# Fitting an antibody to a charged patch on an ArsR family regulator

How do you bind a surface where acidic and basic side chains sit close together? Water already solvates them well, and a charge that attracts one may repel its neighbor. This site on a bacterial ArsR family transcriptional regulator poses that problem to an antibody Fv.

Target sequence: MTTVDERQEIDIERLYRLCKALASPVRIEIVRFVSQHPRCIANEILLHLPDEIARAQSTLSQHLKILCAAGVLEAEPDGAATCYRLHQEQLEWLREQLGALVV

Starting design: VH: EVQLVQSGAEVKKPGESLKISCKGSGYTFKYHDIGWVRQMPGKGLEWMGIIDPYNSDTRYSPSFQGQVTISADKSITTAYLQWSSLKASDTAMYYCARTQNPQAWVLAYWGQGTLVTVSS VL: DIVMTQTPLSSPVTLGQPASISCRSSQSLEDKEGNNFLSWLQQRPGQPPRLLIYKASERASGVPDRFSGSGAGTDFTLKISRVEAEDVGVYYCMQAYYYPRTFGGGTKVEIK

The predicted pose of the binder on its target:
Amino acid sequence: MTTVDERQEIDIERLYRLCKALASPVRIEIVRFVSQHPRCIANEILLHLPDEIARAQSTLSQHLKILCAAGVLEAEPDGAATCYRLHQEQLEWLREQLGALVV
Amino acid sequence: EVQLVQSGAEVKKPGESLKISCKGSGYTFKYHDIGWVRQMPGKGLEWMGIIDPYNSDTRYSPSFQGQVTISADKSITTAYLQWSSLKASDTAMYYCARTQNPQAWVLAYWGQGTLVTVSS
Amino acid sequence: DIVMTQTPLSSPVTLGQPASISCRSSQSLEDKEGNNFLSWLQQRPGQPPRLLIYKASERASGVPDRFSGSGAGTDFTLKISRVEAEDVGVYYCMQAYYYPRTFGGGTKVEIK
């Protein structure tokens, strides 16, 4: 067994928060749309989603909050609107951690 | 440490093309936006545009849209500012700047500048 | 485009005395959560700009505490509590609430 300094420790809390934020078919679809449309705004996301969710804009706002708070999305302003894009560093970290689990 | 190193000064004639560079080091280049800022001789700062090197998503100030091209090559950790046909009015100092996470809108690290002189 | 108006244009200051720089935006830079998307930059003679303040009041790493930012909405102030010789230069505010991002016209601080 190598020394403790050579072992990577998994940040389980960070991994859990990211996985929990993505544990929703709606939030996965939001992330897929944002990936394809960098700096998109909430109205563009709303038009993409199924009609049931499009009618409940407060529900979309809650999903976006969850994704931003977990660090899946980044938000920046463009006037009264908010622009969204993927937090690429966080998502690449998640991809690598999931890969490490299945070795 | 984060560093942005820009290409050297340029002396050009009107109508010539030019591509200046901004090489980032000391961080993971593809995760941070690079903005470009113009400063005309004796004048203030002008925001030209910004690029996300990860996916090449680019935003321009309307004053510069169609006048310059902002690009990046993440494989060599370098952003570029390019003119297809320089004008005398393009004579200026050009700075690149990197954003700060998690405030991706903050220009926290600056290159040394590239002086471009365009004269007949 | 959002107009950023800085006053004064020039601020000659006696060494060791305070300086105060105003920046006004043509529209509010404050979001619904109270964040203000305003930065202050310092440009010493012959040097690139340097970040001093972001989010209206947050000092960047390595910035001395004699620099402070305040304000919200449309009115912002940069204060230098005791001006030192190294503080000579031009100070710019920058808004990042609207695209395109825009700068103020600059305020020159000089020792009289």

All structures and binding changes here are computer predictions, not laboratory observations. Numbering runs sequentially along each chain. Antibody residues are marked heavy or light, and all others belong to the target. Each mutant is built on, and compared with, the best design so far.

## 1. Light Y97V

Q: Light Tyr97, in CDR-L3, lies against target Pro77 and Gly79 and hydrogen-bonds to the Gly79 backbone. What does valine do here?

A: Predicted binding is reduced, so tyrosine stays. No reliable pose emerges, but valine is probably too short to cover the surface that the ring does.

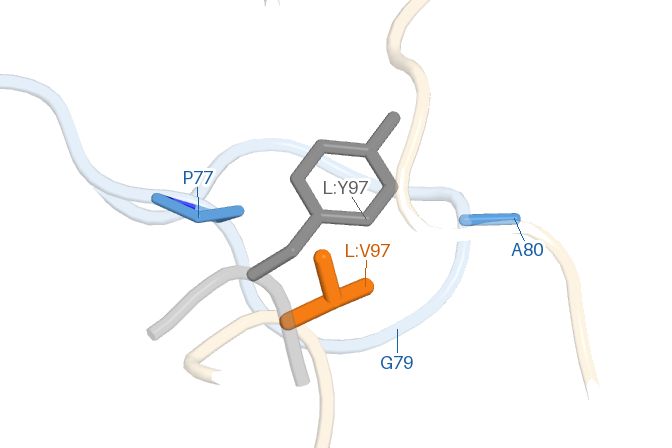
Light Y97V near Pro77, Gly79 and Ala80, with the old side chain gray, the new one orange and target residues blue. Each close-up shows one of several predicted models, with close polar atoms joined by dashes; some don't hold up in repeat predictions, and the text doesn't count them.

## 2. Heavy Y31W + Y54R

Q: Heavy Tyr31 (CDR-H1) and heavy Tyr54 (CDR-H2) both rest on the target's helical Gln88 and Glu92 and hydrogen-bond to Glu92, with the former also touching Glu89. What if they become tryptophan and arginine?

A: This mutant is expected to be a much weaker binder. Its placement is uncertain, and we cannot apportion the loss between the substitutions.

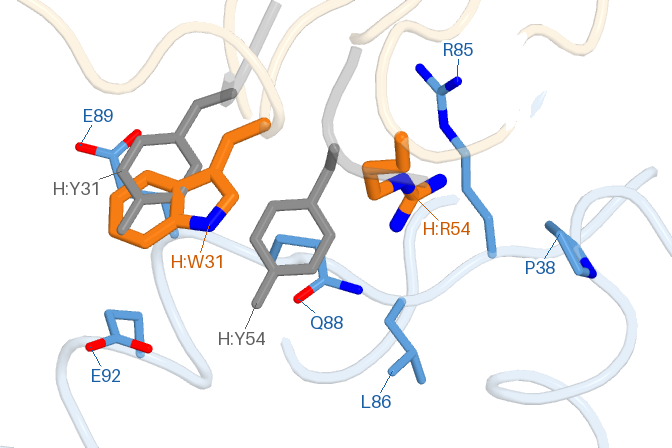
Heavy Y31W + Y54R near target Gln88, Glu89 and Glu92.

## 3. Heavy Y54N

Q: Now change only heavy Tyr54, the partner of Gln88 and Glu92. How does asparagine compare?

A: Predicted binding is reduced. The structure is unsettled, though a short amide plausibly lacks tyrosine's reach and broad face.

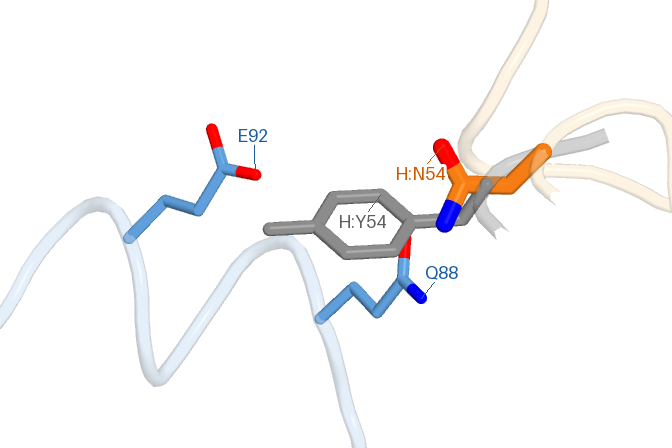
Heavy Y54N beside target Gln88 and Glu92.

## 4. Heavy Y31M + light Y99W

Q: Heavy Tyr31 lies on the target helix, while light Tyr99, in CDR-L3, touches and hydrogen-bonds to Glu76 and Asp78. What follows from methionine and tryptophan, respectively?

A: Predicted binding is greatly reduced, with no dependable pose. Both hydroxyls disappear and both shapes change, so either substitution could be responsible.

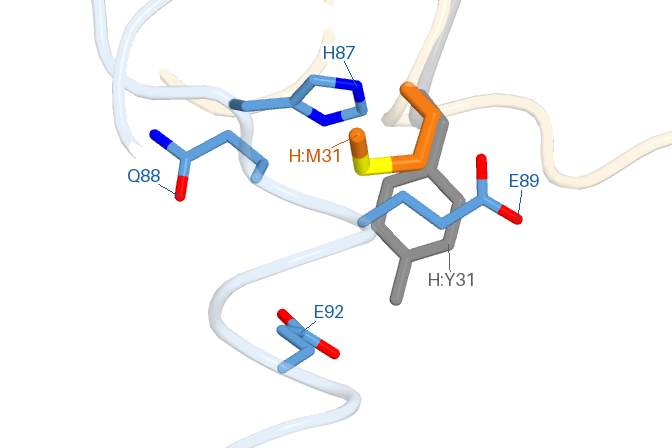
Heavy Y31M, overlaid on the earlier design's pose, near target Gln88, Glu89 and Glu92.

## 5. Light Y99K

Q: The partners of light Tyr99, Glu76 and Asp78, are both acidic. How does a positive lysine fare?

A: We expect a weaker binder. The new contacts are unknown, but opposite charge apparently cannot replace a ring that holds a hydrogen-bond donor in position.

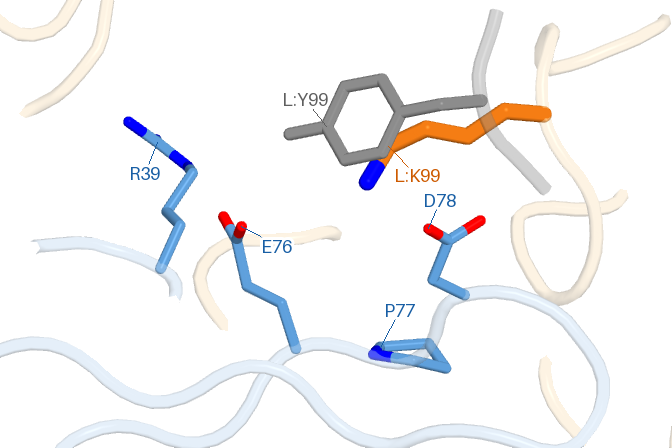
Light Y99K among target Arg39, Glu76, Pro77 and Asp78.

## 6. Heavy Y54S

Q: Heavy Tyr54 offers a hydroxyl to Glu92 while leaning on Gln88. What about serine, which also has a hydroxyl?

A: Predicted binding is sharply reduced. Without a trustworthy structure, we can only infer that serine's hydroxyl falls short and the ring's packing is missed.

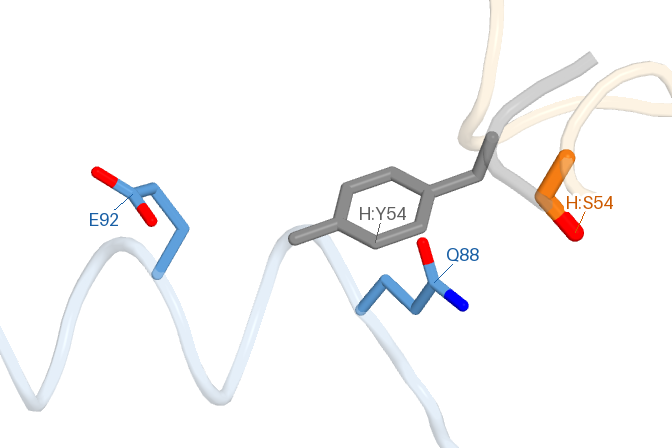
Heavy Y54S beside target Gln88 and Glu92.

## 7. Light F37Y + Y97F

Q: Light Phe37, in CDR-L1, touches Pro77, while light Tyr97 covers Pro77 and Gly79 and bonds to the latter's backbone. What if the first gains a hydroxyl and the second loses one?

A: Predicted binding is improved, and both substitutions carry forward. Both rings keep their packing, and light Phe97 retains the backbone-to-backbone hydrogen bond with Gly79 while losing the side-chain one. That bond seems dispensable, but the contacts neither explain the gain nor assign it to one substitution.

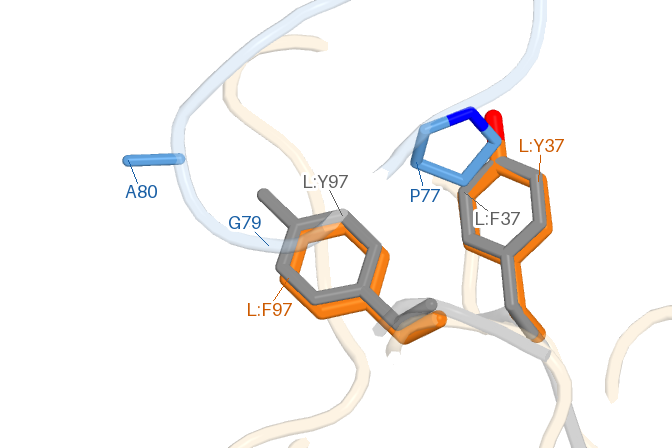
Light F37Y + Y97F near target Pro77, Gly79 and Ala80.

## 8. Heavy A104E

Q: Heavy Ala104, in CDR-H3, just grazes target Arg85. What does a negative glutamate do?

A: Predicted binding is essentially unchanged, and alanine stays. Glutamate finds no lasting partner, suggesting that a nearby opposite charge does not guarantee a salt bridge.

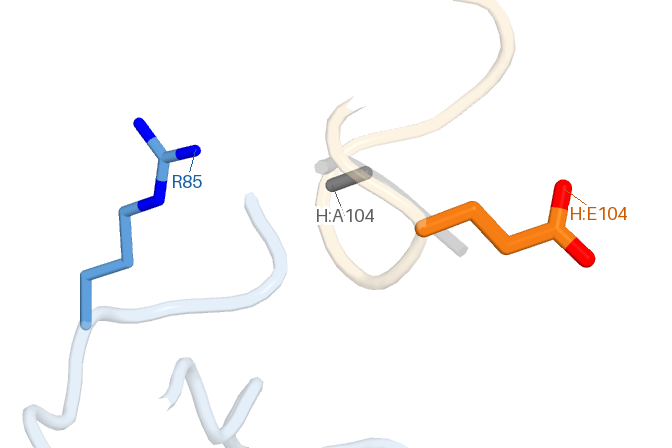
Heavy A104E near target Arg85.

## 9. Heavy Y31E + D33Y

Q: In CDR-H1, heavy Tyr31 contacts Gln88, Glu89 and Glu92, and heavy Asp33 forms salt bridges with Arg39 and Arg85. What if the ring becomes an acid and the acid a ring?

A: A far weaker binder is expected, and its pose is unclear. Repulsion from the helix glutamates, lost salt bridges, or both could account for this.

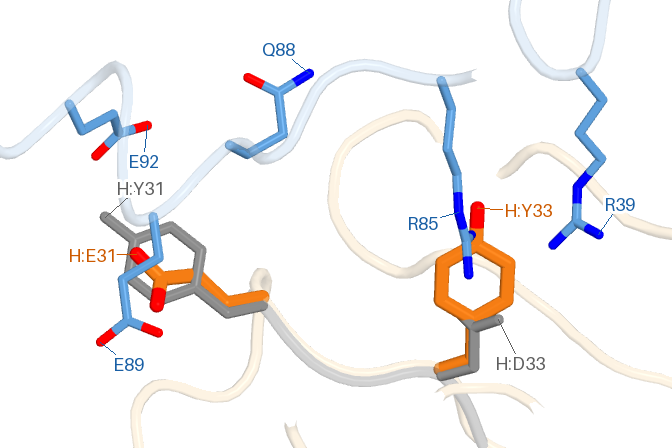
Heavy Y31E + D33Y, overlaid on the earlier design's pose, near target Arg39, Arg85, Glu89 and Glu92.

## 10. Heavy Y54D

Q: In the best design so far, heavy Tyr54 touches and hydrogen-bonds to both Gln88 and Glu92. How does aspartate compare?

A: Predicted binding is greatly reduced, with no convincing placement. Like asparagine and serine, aspartate removes the ring, and it may also repel Glu92.

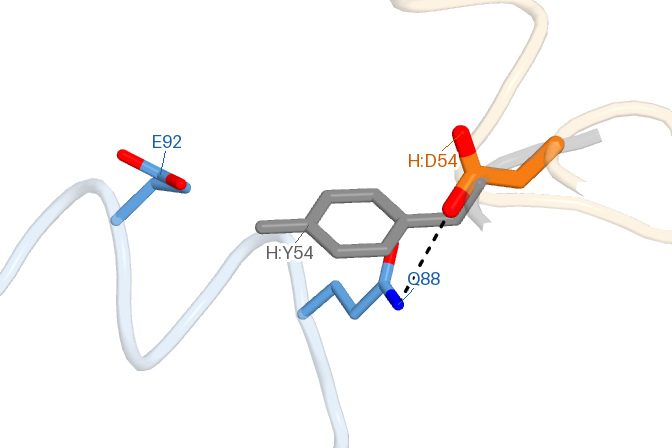
Heavy Y54D beside target Gln88 and Glu92.

## 11. Light R101F

Q: Light Arg101, in CDR-L3, forms a salt bridge with target Glu76. What happens with phenylalanine?

A: The mutant is expected to be a much weaker binder. Its geometry is uncertain, but a nonpolar ring would presumably leave Glu76 without its countercharge.

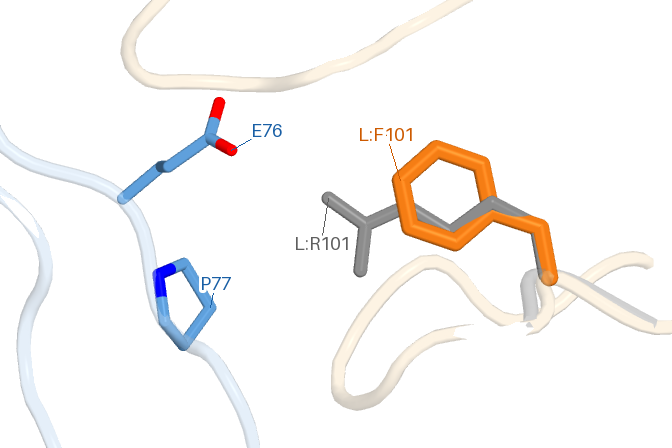
Light R101F, overlaid on the earlier design's pose, near target Glu76 and Pro77.

## 12. Light Y98Q

Q: Light Tyr98, also in CDR-L3, rests against target Gly79. What does glutamine do?

A: Predicted binding is improved, making this the best design so far. Glutamine still touches Gly79, while heavy Tyr54 loses its hydrogen bond to Gln88 and heavy Arg59 loses a salt bridge to Asp78. These contacts leave the improvement unexplained.

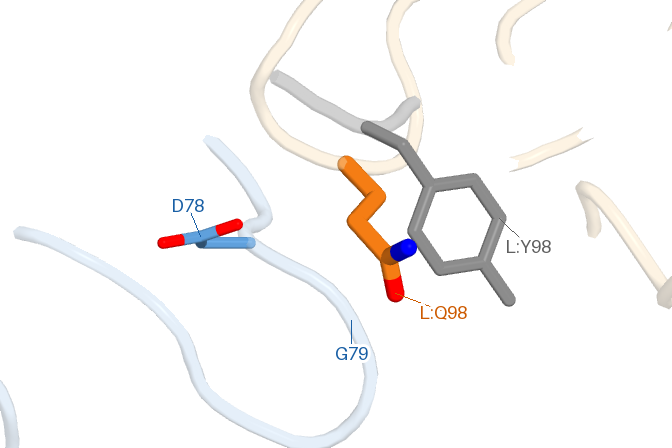
Light Y98Q beside target Asp78 and Gly79.

## 13. Heavy R59Q + light Y99F

Q: Heavy Arg59, in CDR-H2, hydrogen-bonds to the Pro38 backbone and lies against the similarly charged Arg39. Light Tyr99 bonds to Glu76 and Asp78. What if they become glutamine and phenylalanine?

A: Predicted binding is much reduced, and no clear pose results. Lost hydrogen bonds to Pro38 or Glu76 may outweigh any relief from repulsion, though neither substitution is tested alone.

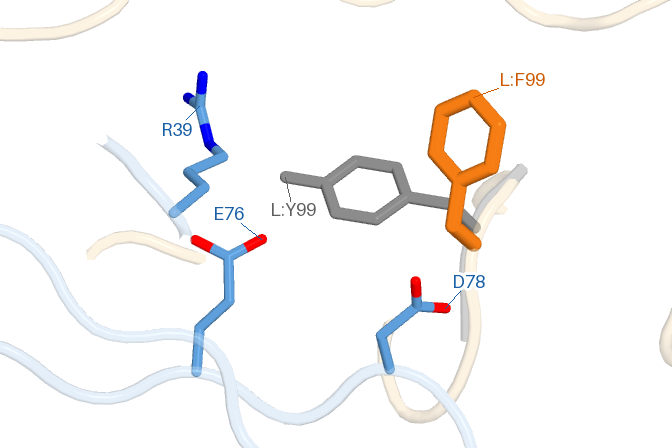
Light Y99F, overlaid on the earlier design's pose, near target Arg39, Glu76 and Asp78.

## 14. Heavy D52L

Q: Heavy Asp52, in CDR-H2, pairs with the charge of target Arg85. How does leucine, similarly branched but nonpolar, fare?

A: A weaker binder is expected. Leucine hardly reaches Arg85, and salt bridges from heavy Lys30 to Glu92 and heavy Asp33 to Arg39 vanish, although heavy Arg59 regains Asp78. The aspartate probably steadies a wider charge network.

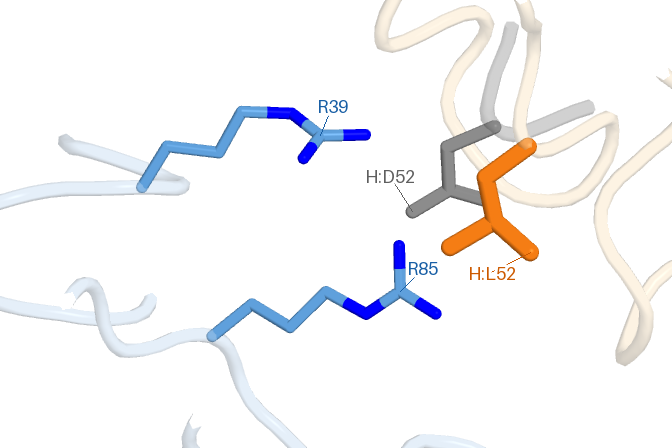
Heavy D52L near target Arg39 and Arg85.

## 15. Light A96P

Q: Light Ala96, in CDR-L3, only brushes target Pro77. What does a rigid proline do?

A: Predicted binding is about the same, so alanine remains. Proline's contact is equally faint, which suggests that this side chain contributes little.

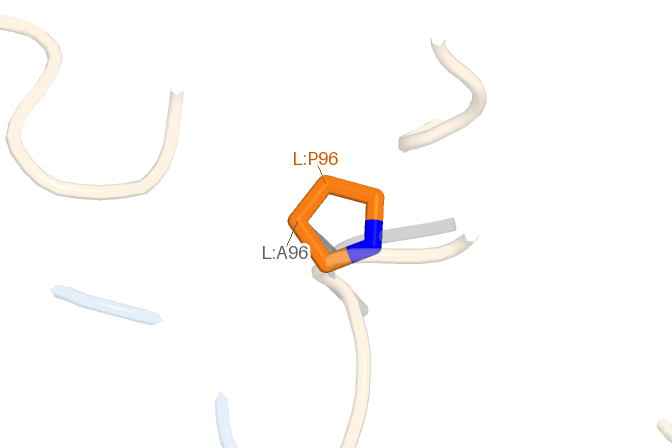
Light A96P, with no target residue close enough to draw.

## 16. Heavy A104R

Q: Heavy Ala104 now sits at the fringe of target Glu74 and Arg85. What happens with arginine?

A: This mutant is expected to be a stronger binder, and the substitution is kept. Arginine forms a salt bridge with Glu74 and lies against Arg85, while light Tyr99 loses its packing against Glu76. The new contacts apparently outweigh that loss and the repulsion between arginines.

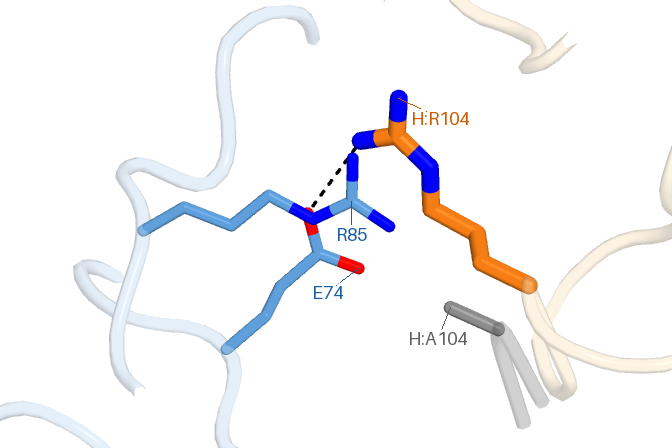
Heavy A104R beside target Glu74 and Arg85.

## What this target wants

The overall best design combines light F37Y + Y97F + Y98Q with heavy A104R, and is expected to be a far stronger binder than the start.

Final design: VH: EVQLVQSGAEVKKPGESLKISCKGSGYTFKYHDIGWVRQMPGKGLEWMGIIDPYNSDTRYSPSFQGQVTISADKSITTAYLQWSSLKASDTAMYYCARTQNPQRWVLAYWGQGTLVTVSS VL: DIVMTQTPLSSPVTLGQPASISCRSSQSLEDKEGNNYLSWLQQRPGQPPRLLIYKASERASGVPDRFSGSGAGTDFTLKISRVEAEDVGVYYCMQAFQYPRTFGGGTKVEIK

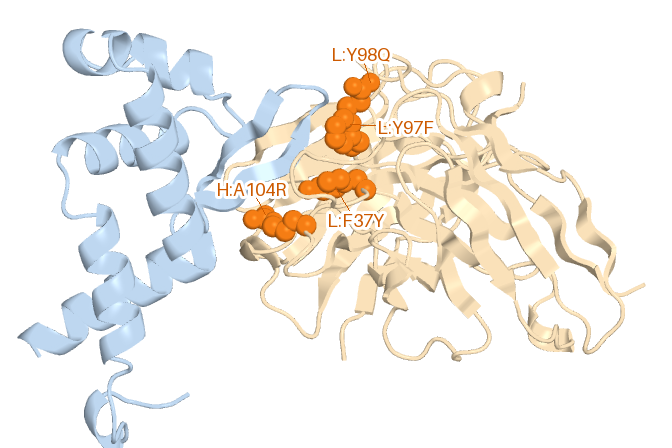
The final complex, with the target pale blue, the binder pale orange and side chains that differ from the start as orange spheres.

The predictions favor tyrosine at heavy 54 against the Gln88 and Glu92 helix, and at light 99 beside Glu76 and Asp78. Heavy Tyr31 probably belongs with them, though it changes only in paired substitutions. Around Pro77, the model favors rings at light 37 and 97, whereas light 98 does better with glutamine than tyrosine.

The favored charges complement the target locally: aspartates at heavy 33 and 52 face its arginines, while arginines at light 101 and heavy 104 reach Glu76 and Glu74, respectively. The predictions argue against shrinking heavy 54 or light 97, trading light Tyr99 for lysine, or replacing salt-bridging side chains with nonpolar ones.